Side-chain preferences of an antibody Fv against a ribonuclease P protein

The starting design is an antibody Fv that sits across a helix and neighbouring loops and strands of the ribonuclease P protein component from Cytophagales, making contact mostly through VH. All structures and binding effects described here are computed, and would need confirming by experiment.

Target: MSQTFKKYERLCHKKVIESLFDRGNPLNKSFAVYPIRVIYQKTEKEQLAPKVLFSVSKRSFKKAVDRNLLKRRLREAYRLHKSLVSNPQLNIVFLYTPRVETSYQEIEKAMVSILQRIQ

Starting design: VH: QVQLQQSGPRLVRPSQTLSLTCAISGDSVSSTYIEWSWIRQSPSRGLEWLGRTIYLSEWKNYYAVSVKSRITVNPDTSRNQFTLQLNSVTPEDTALYYCARSGDDLEGYQYFEYWGQGTLVTVSS VL: QSALTQPASVSGSPGQSITISCTGTSSNNIEGKPVSWYQQHPDKAPKVLLYDVSQRPSGVSSRFSGSKSGNTASLTISGLQAEDQADYHCSSLTDSVEDVFGGGTKLTVL

Here is the predicted structure of the unmutated complex.
Amino acid sequence: MSQTFKKYERLCHKKVIESLFDRGNPLNKSFAVYPIRVIYQKTEKEQLAPKVLFSVSKRSFKKAVDRNLLKRRLREAYRLHKSLVSNPQLNIVFLYTPRVETSYQEIEKAMVSILQRIQ
Amino acid sequence: QVQLQQSGPRLVRPSQTLSLTCAISGDSVSSTYIEWSWIRQSPSRGLEWLGRTIYLSEWKNYYAVSVKSRITVNPDTSRNQFTLQLNSVTPEDTALYYCARSGDDLEGYQYFEYWGQGTLVTVSS
Amino acid sequence: QSALTQPASVSGSPGQSITISCTGTSSNNIEGKPVSWYQQHPDKAPKVLLYDVSQRPSGVSSRFSGSKSGNTASLTISGLQAEDQADYHCSSLTDSVEDVFGGGTKLTVL
Repeated sequence: MSQTFKKYERLCHKKVIESLFDRGNPLNKSFAVYPIRVIYQKTEKEQLAPKVLFSVSKRSFKKAVDRNLLKRRLREAYRLHKSLVSNPQLNIVFLYTPRVETSYQEIEKAMVSILQRIQ
Repeated sequence: QVQLQQSGPRLVRPSQTLSLTCAISGDSVSSTYIEWSWIRQSPSRGLEWLGRTIYLSEWKNYYAVSVKSRITVNPDTSRNQFTLQLNSVTPEDTALYYCARSGDDLEGYQYFEYWGQGTLVTVSS
Repeated sequence: QSALTQPASVSGSPGQSITISCTGTSSNNIEGKPVSWYQQHPDKAPKVLLYDVSQRPSGVSSRFSGSKSGNTASLTISGLQAEDQADYHCSSLTDSVEDVFGGGTKLTVL
């Protein structure tokens, strides 16, 4: 399995993103492994791999440089371990939930645990 | 700063419709990902979520099963407010009613951050 | 019948730590679900202390901490102060995605 992160793996369709952030949507599943919360749903649309979004709150981190650092850590952890997810028919959001920075090692450990559970 | 101001009658007779209004300042009722809820509180049942409305390219409503047959939550973009209508009320609907805002832009965490001042509604003959 | 079970009351002395539990019922299991905690003083609207089990909004004291193990969430208040005397409510989601609350816990500071 390639460890690259391709454009077709990016979740960018507005209505799909909105459906994942609709907590009343019964198709969504969600759980947390500190410092990450995952929200995901199965999709009937044919796709080559899971489509994913990495989110860091502007309310938690005012500076774009801080948000981009945390997004890069989330994306890197996902990229290295995405082979743990075998089902390509998933739309996934990874949310960084704390209001303080955490280490890459903490983020990576949480990502691995999450990816093992969302099978 | 977001503020929620409630209005509506404080006495309603049994079998009538309870109607309350929540006016919003510092935000728009049609802000994407923002949830606008009604919650009530009584000594016998404590806090009880009743329903919410949310704009996600279209309006979506979610209602508690206990009141689903009697409740409507309506956004009003022109007045920047949302309303509660609860039909066929009984004395069991006597409670302190709150409107509340939850959600935030793409952050995925949900808690009731802003609350109205509360309106005590008595259902009595 | 509250959807989540909380003790009716707890008490502590200034400077102590206290813990308030919030347990899901057979019909409202909270394992894997978000949990929030609200503080409510008399005649006031609830104010959020914690969300998503353990996260503090801006402006909430670090004396408030949260955890969850299985079907039970806990709010811990360290360094208890007189102004902490209030009602405390937990909340979560049902499987049908309704918001639900515990019955509330009255904290008395002695």

Numbering is sequential along each chain; binder residues are marked VH or VL, and unmarked residues are the target's. CDR-H1 and CDR-H2 cover Glu18, Phe21 and Asp22, while CDR-H3 reaches from Phe21 to Arg59. Arg23 forms salt bridges with VH Glu35 and VL Asp99, and VL also meets Arg37 and Arg99. Each trial is compared with the baseline, the best design so far, and only improvements are carried forward.

The first trial, VH L56R, replaces a CDR-H2 leucine lying against Glu18 and Asp22. Were the binder to take it on, the predicted result would be essentially unchanged binding. The arginine rests on Glu18 and Phe21 and hydrogen-bonds to the Phe21 backbone, while VH Ile54 takes up Asp22, probably an even exchange.

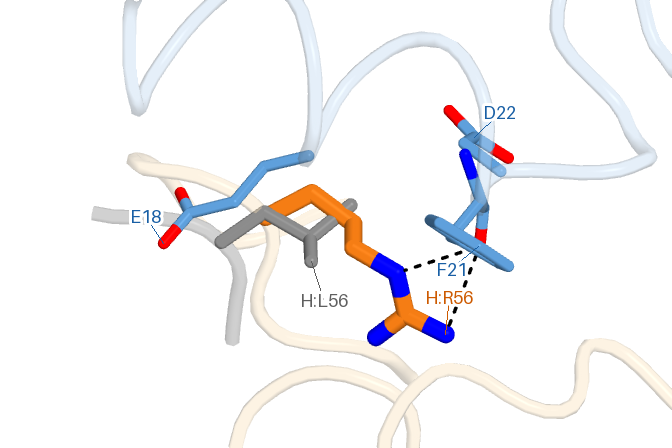
VH L56R beside Glu18, Phe21 and Asp22, with the old side chain gray, the new one orange and target residues blue. In every panel, a dashed line is a polar contact in that particular model; the discussion ignores those that don't recur across predictions.

VH D104F removes a CDR-H3 aspartate that forms a salt bridge with Arg59. In the model, binding holds. The phenylalanine lies instead against Phe21, Ile39 and Leu95, so hydrophobic contact may compensate for the lost ion pair.

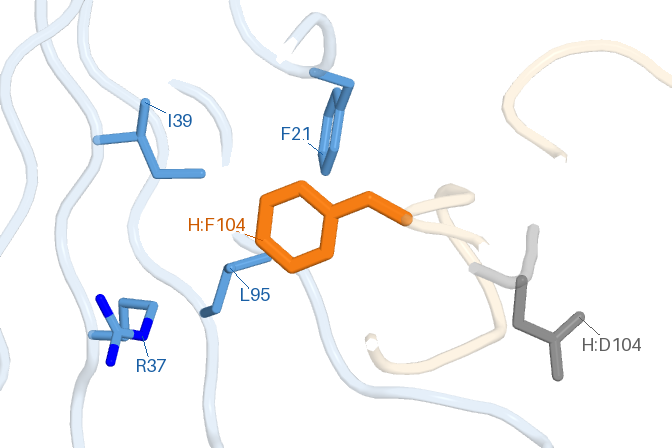
VH D104F with Phe21, Arg37, Ile39 and Leu95, the old binder superimposed on the new pose.

VH S57D alters a CDR-H2 serine that hydrogen-bonds to Glu18. The resulting interface is predicted to be far less stable. The binder cannot be placed reliably, so its contacts are unknown, but exchanging a hydrogen-bond donor for a carboxylate beside Glu18 plausibly causes repulsion.

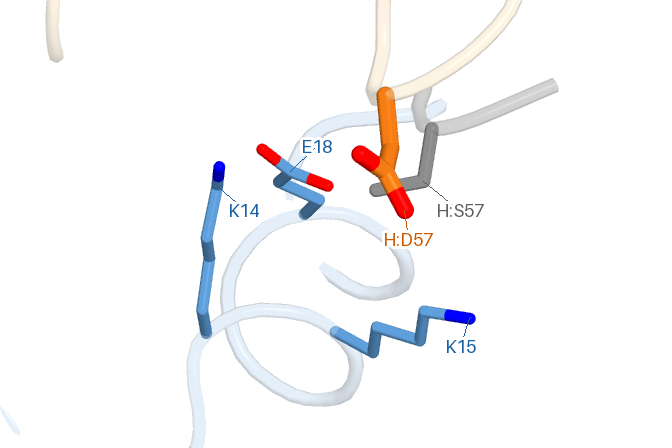
VH S57D with Lys14, Lys15 and Glu18.

VH L56N puts a small amide in place of the leucine that touches Glu18 and Asp22. The variant is computed to be a far worse binder than the baseline. No dependable pose emerges; asparagine may lack the nonpolar reach that leucine and the stem of arginine both supply.

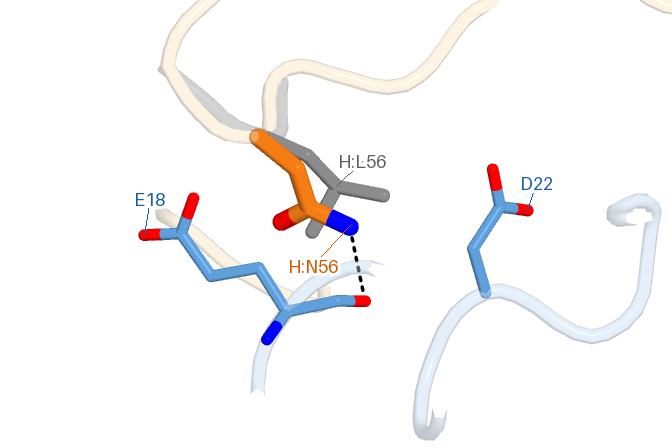
VH L56N with Glu18 and Asp22.

VH Y33R and VH R52L together replace the CDR-H1 tyrosine on Glu18 and Phe21 and the CDR-H2 arginine against Arg23. Affinity is estimated to be lower than the baseline's. Both new residues keep those partners, and Arg23 gains contacts with VH Tyr62 and VL Val97, but packing is lost between VH Glu35 and Arg23, VH Leu106 and Phe21, and VH Glu107 and Ser57. This loosening may outweigh the removal of a like-charge pair, though neither substitution can be blamed alone.

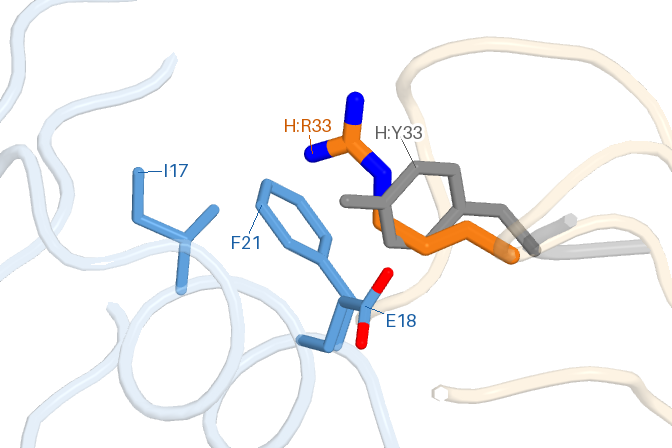
VH Y33R with Ile17, Glu18 and Phe21.

VL Y51Q changes a framework tyrosine that hydrogen-bonds to Arg99. The modelled complex is about as tight as the baseline's. Glutamine preserves the bond, suggesting that the ring is dispensable.

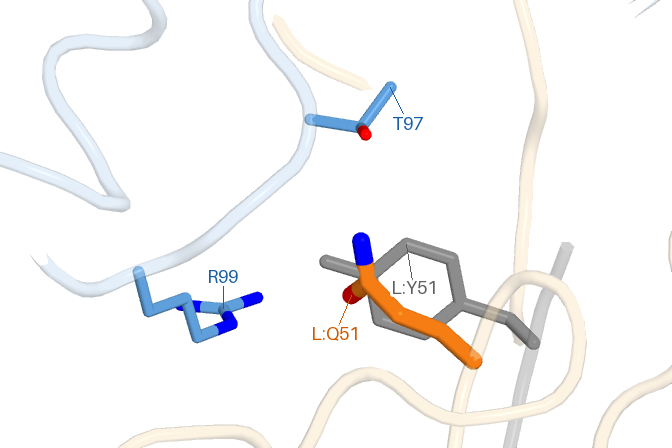
VL Y51Q with Thr97 and Arg99.

VH L56I exchanges the leucine on Glu18 and Asp22 for its isomer. Were the binder to adopt it, a loss of binding would be expected. Isoleucine touches the same residues, so the contacts offer no explanation; branching nearer the backbone may fit this loop less well.

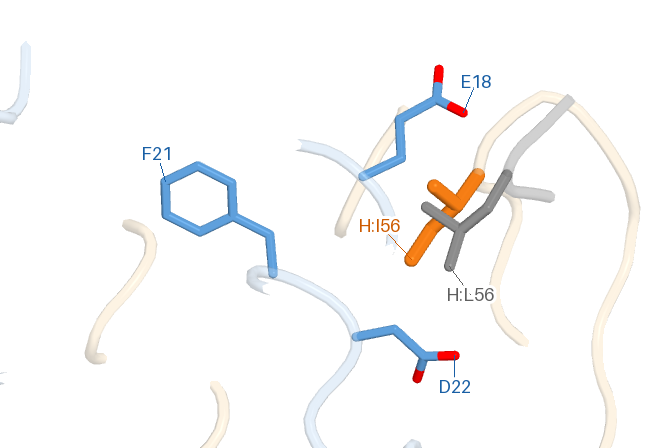
VH L56I with Glu18, Phe21 and Asp22.

VH L56H, VH S57H and VH Q110W alter the CDR-H2 pair at Glu18 and Asp22 along with a CDR-H3 glutamine touching Arg23. Their predicted consequence is that binding worsens. Both histidines hydrogen-bond to Glu18, VH His57 reaches Lys15, and the tryptophan spans Phe21 and Arg23, while VL Tyr51 loses its bond to Arg99. The added contacts may come at a cost in fit, but no single cause is isolated.

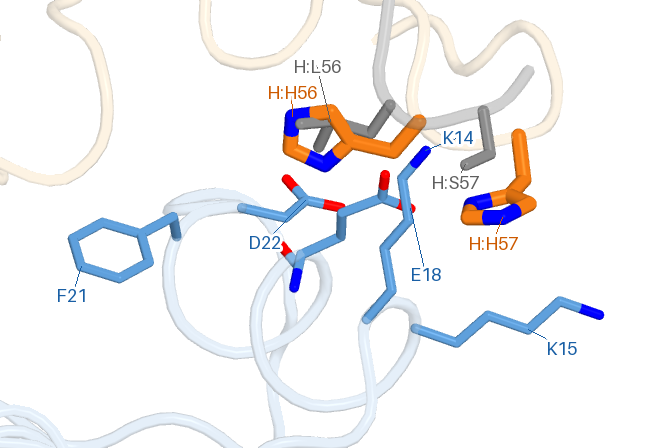
VH L56H and VH S57H with Lys14, Lys15, Glu18, Phe21 and Asp22.

VH L106R replaces a CDR-H3 leucine that rests on Phe21 and makes a backbone hydrogen bond to Ser55. The computed interface is more stable, and the substitution enters the baseline. Arginine keeps both contacts and adds Ile17, probably because its longer side chain reaches further along the helix.

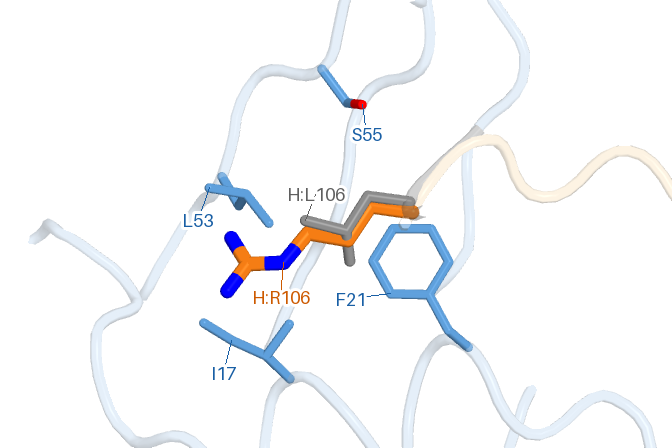
VH L106R with Ile17, Phe21, Leu53 and Ser55.

Also in CDR-H3, VH S102F and VH D105R replace a serine that grazes Arg23 and an aspartate with no persistent target contact. The variant is predicted to bind better than the baseline, and both are carried forward. The phenylalanine lies against Arg23, and the arginine covers Phe21, Arg23 and Ile39 despite the nearby positive charge of Arg37. VH Glu107 gains hydrogen bonds to the Lys58 and Arg59 backbone, and VH Tyr109 takes over packing on Arg59 from VH Asp104. Filling underused positions seems to outweigh some lost packing around Arg23, though the credit belongs to the pair.

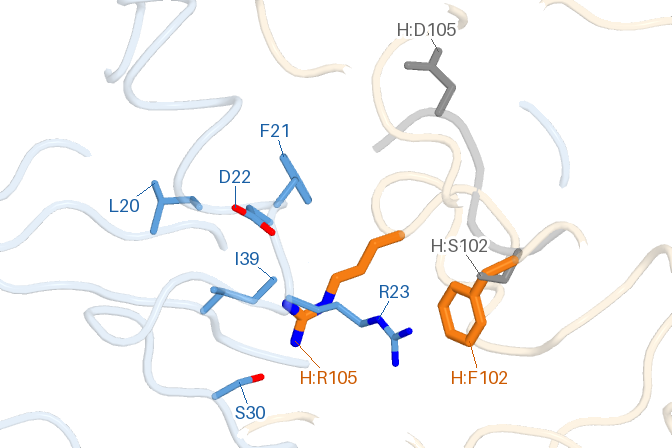
VH S102F and VH D105R with Phe21, Arg23, Ile39 and nearby target residues, the old binder superimposed on the new pose.

VL P34G and VL D99E change a CDR-L1 proline that brushes Arg37 and the CDR-L3 aspartate paired with Arg23. Estimated affinity stays close to the baseline's. Glycine makes no lasting contact and glutamate retains the salt bridge, suggesting that either acid serves.

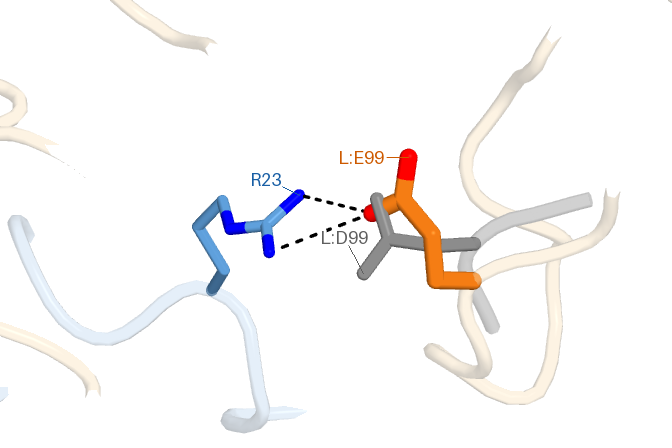
VL D99E with Arg23.

VL P34E substitutes an acid for that same proline at the edge of Arg37. The complex is expected to be about as tight as before. Glutamate lies along Arg37 and forms a salt bridge, which perhaps adds little because VL Asp52 already pairs with that charge.

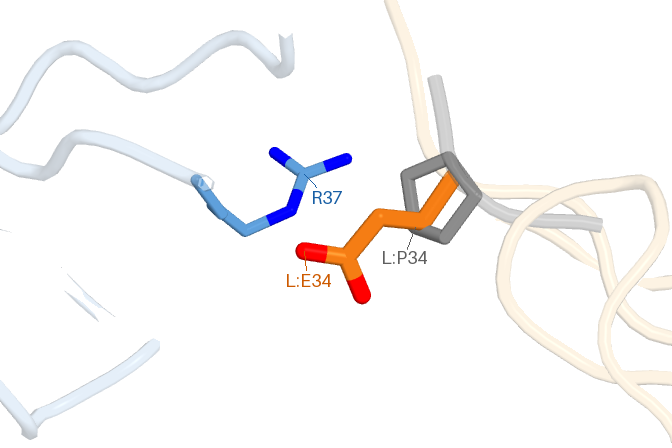
VL P34E with Arg37.

VH R106N shortens the CDR-H3 arginine, whose steady partner in the current baseline is Phe21. Were the binder to take this on, predicted binding would weaken. Asparagine still touches Phe21 and has the backbone bond to Ser55, but VH Arg105 loses Ile39. Since arginine also outperforms leucine here, its length or charge probably matters.

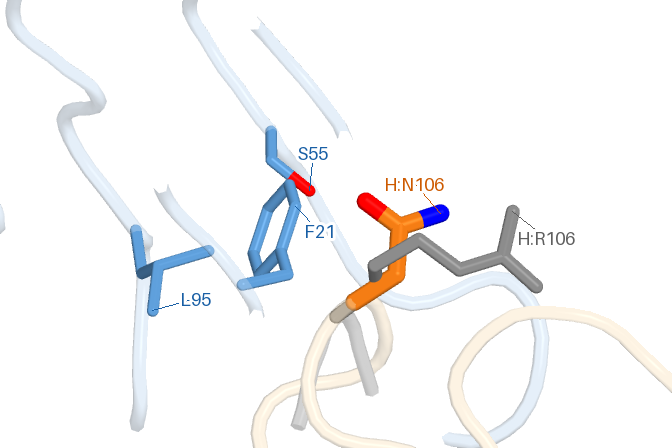
VH R106N with Phe21, Ser55 and Leu95.

VH Y111I in CDR-H3, VL P34E in CDR-L1 and VL L93Y in CDR-L3 replace residues that only skim Arg59, Arg37 and Arg23, respectively. The modelled interface is more stable, and all three join the baseline. VL Glu34 takes over the Arg37 salt bridge from VL Asp52, VL Tyr93 lightly touches Arg37, and VH Ile111 has no steady target contact, while VH Glu107 settles against Arg59. Because VL P34E alone is neutral, the gain appears to need at least one of its companions, in a way the contacts leave unclear.

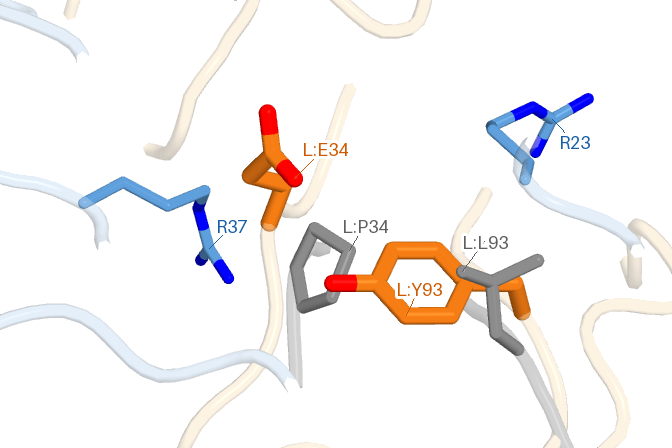
VL P34E and VL L93Y with Arg23 and Arg37.

VL Y51K replaces the framework tyrosine, now only marginally in contact with Arg99. The variant is computed to be about as good a binder as the baseline. Lysine is equally peripheral, and new hydrogen bonds from VL Gly32 to Arg37 and VL Gln55 to Thr97 bring no evident benefit. The position seems tolerant.

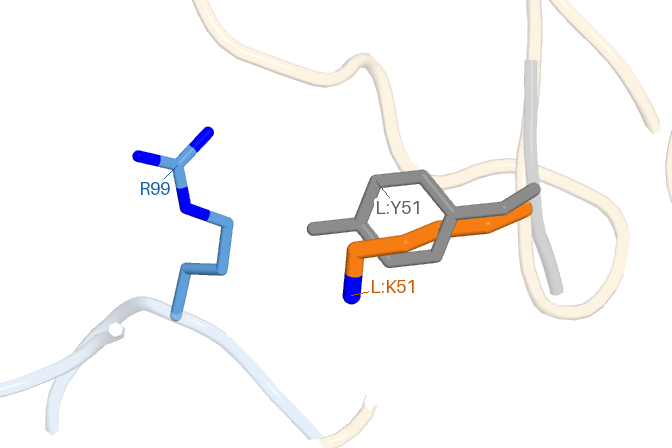
VL Y51K with Arg99.

The best design overall carries VH S102F, D105R, L106R and Y111I with VL P34E and L93Y. It is predicted to bind far better than the starting design, through a confidently modelled interface.

Final design: VH: QVQLQQSGPRLVRPSQTLSLTCAISGDSVSSTYIEWSWIRQSPSRGLEWLGRTIYLSEWKNYYAVSVKSRITVNPDTSRNQFTLQLNSVTPEDTALYYCARFGDRREGYQIFEYWGQGTLVTVSS VL: QSALTQPASVSGSPGQSITISCTGTSSNNIEGKEVSWYQQHPDKAPKVLLYDVSQRPSGVSSRFSGSKSGNTASLTISGLQAEDQADYHCSSYTDSVEDVFGGGTKLTVL

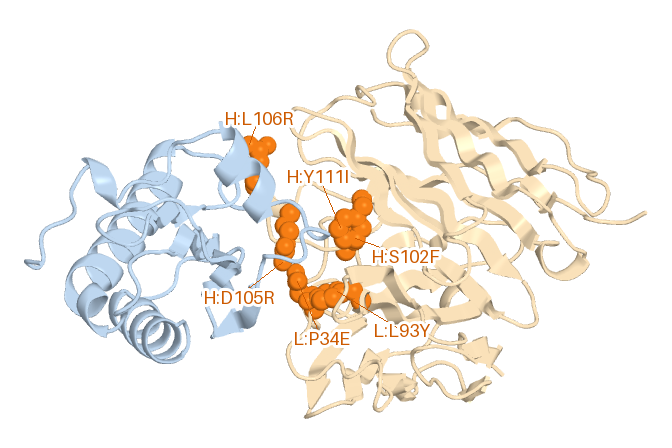
The final complex, with the target pale blue, the binder pale orange and side chains that differ from the start as orange spheres.

The predictions favor a binder that covers Phe21 and Arg23 with large side chains and meets the target's arginines with acids. In CDR-H3 this means arginine at VH 106, in preference to leucine or asparagine, and VH Phe102 together with VH Arg105. VH Glu35 and VL Asp99 pair with Arg23, VH Glu113 with Arg59, and VL Glu34, favored in company with VL Tyr93 and VH Ile111, with Arg37; VH Glu107 holds the loop from Ser57 to Arg59. Around Glu18 and Asp22, the predictions favor keeping VH Tyr33 and VH Tyr62, serine at VH 57, and leucine or arginine at VH 56, whereas VL 51 and VH 104 accept the changes tried. They weigh most heavily against aspartate at VH 57 and asparagine at VH 56, and also against isoleucine at VH 56, VH Y33R combined with VH R52L, and the CDR-H2 histidine pair combined with VH Q110W.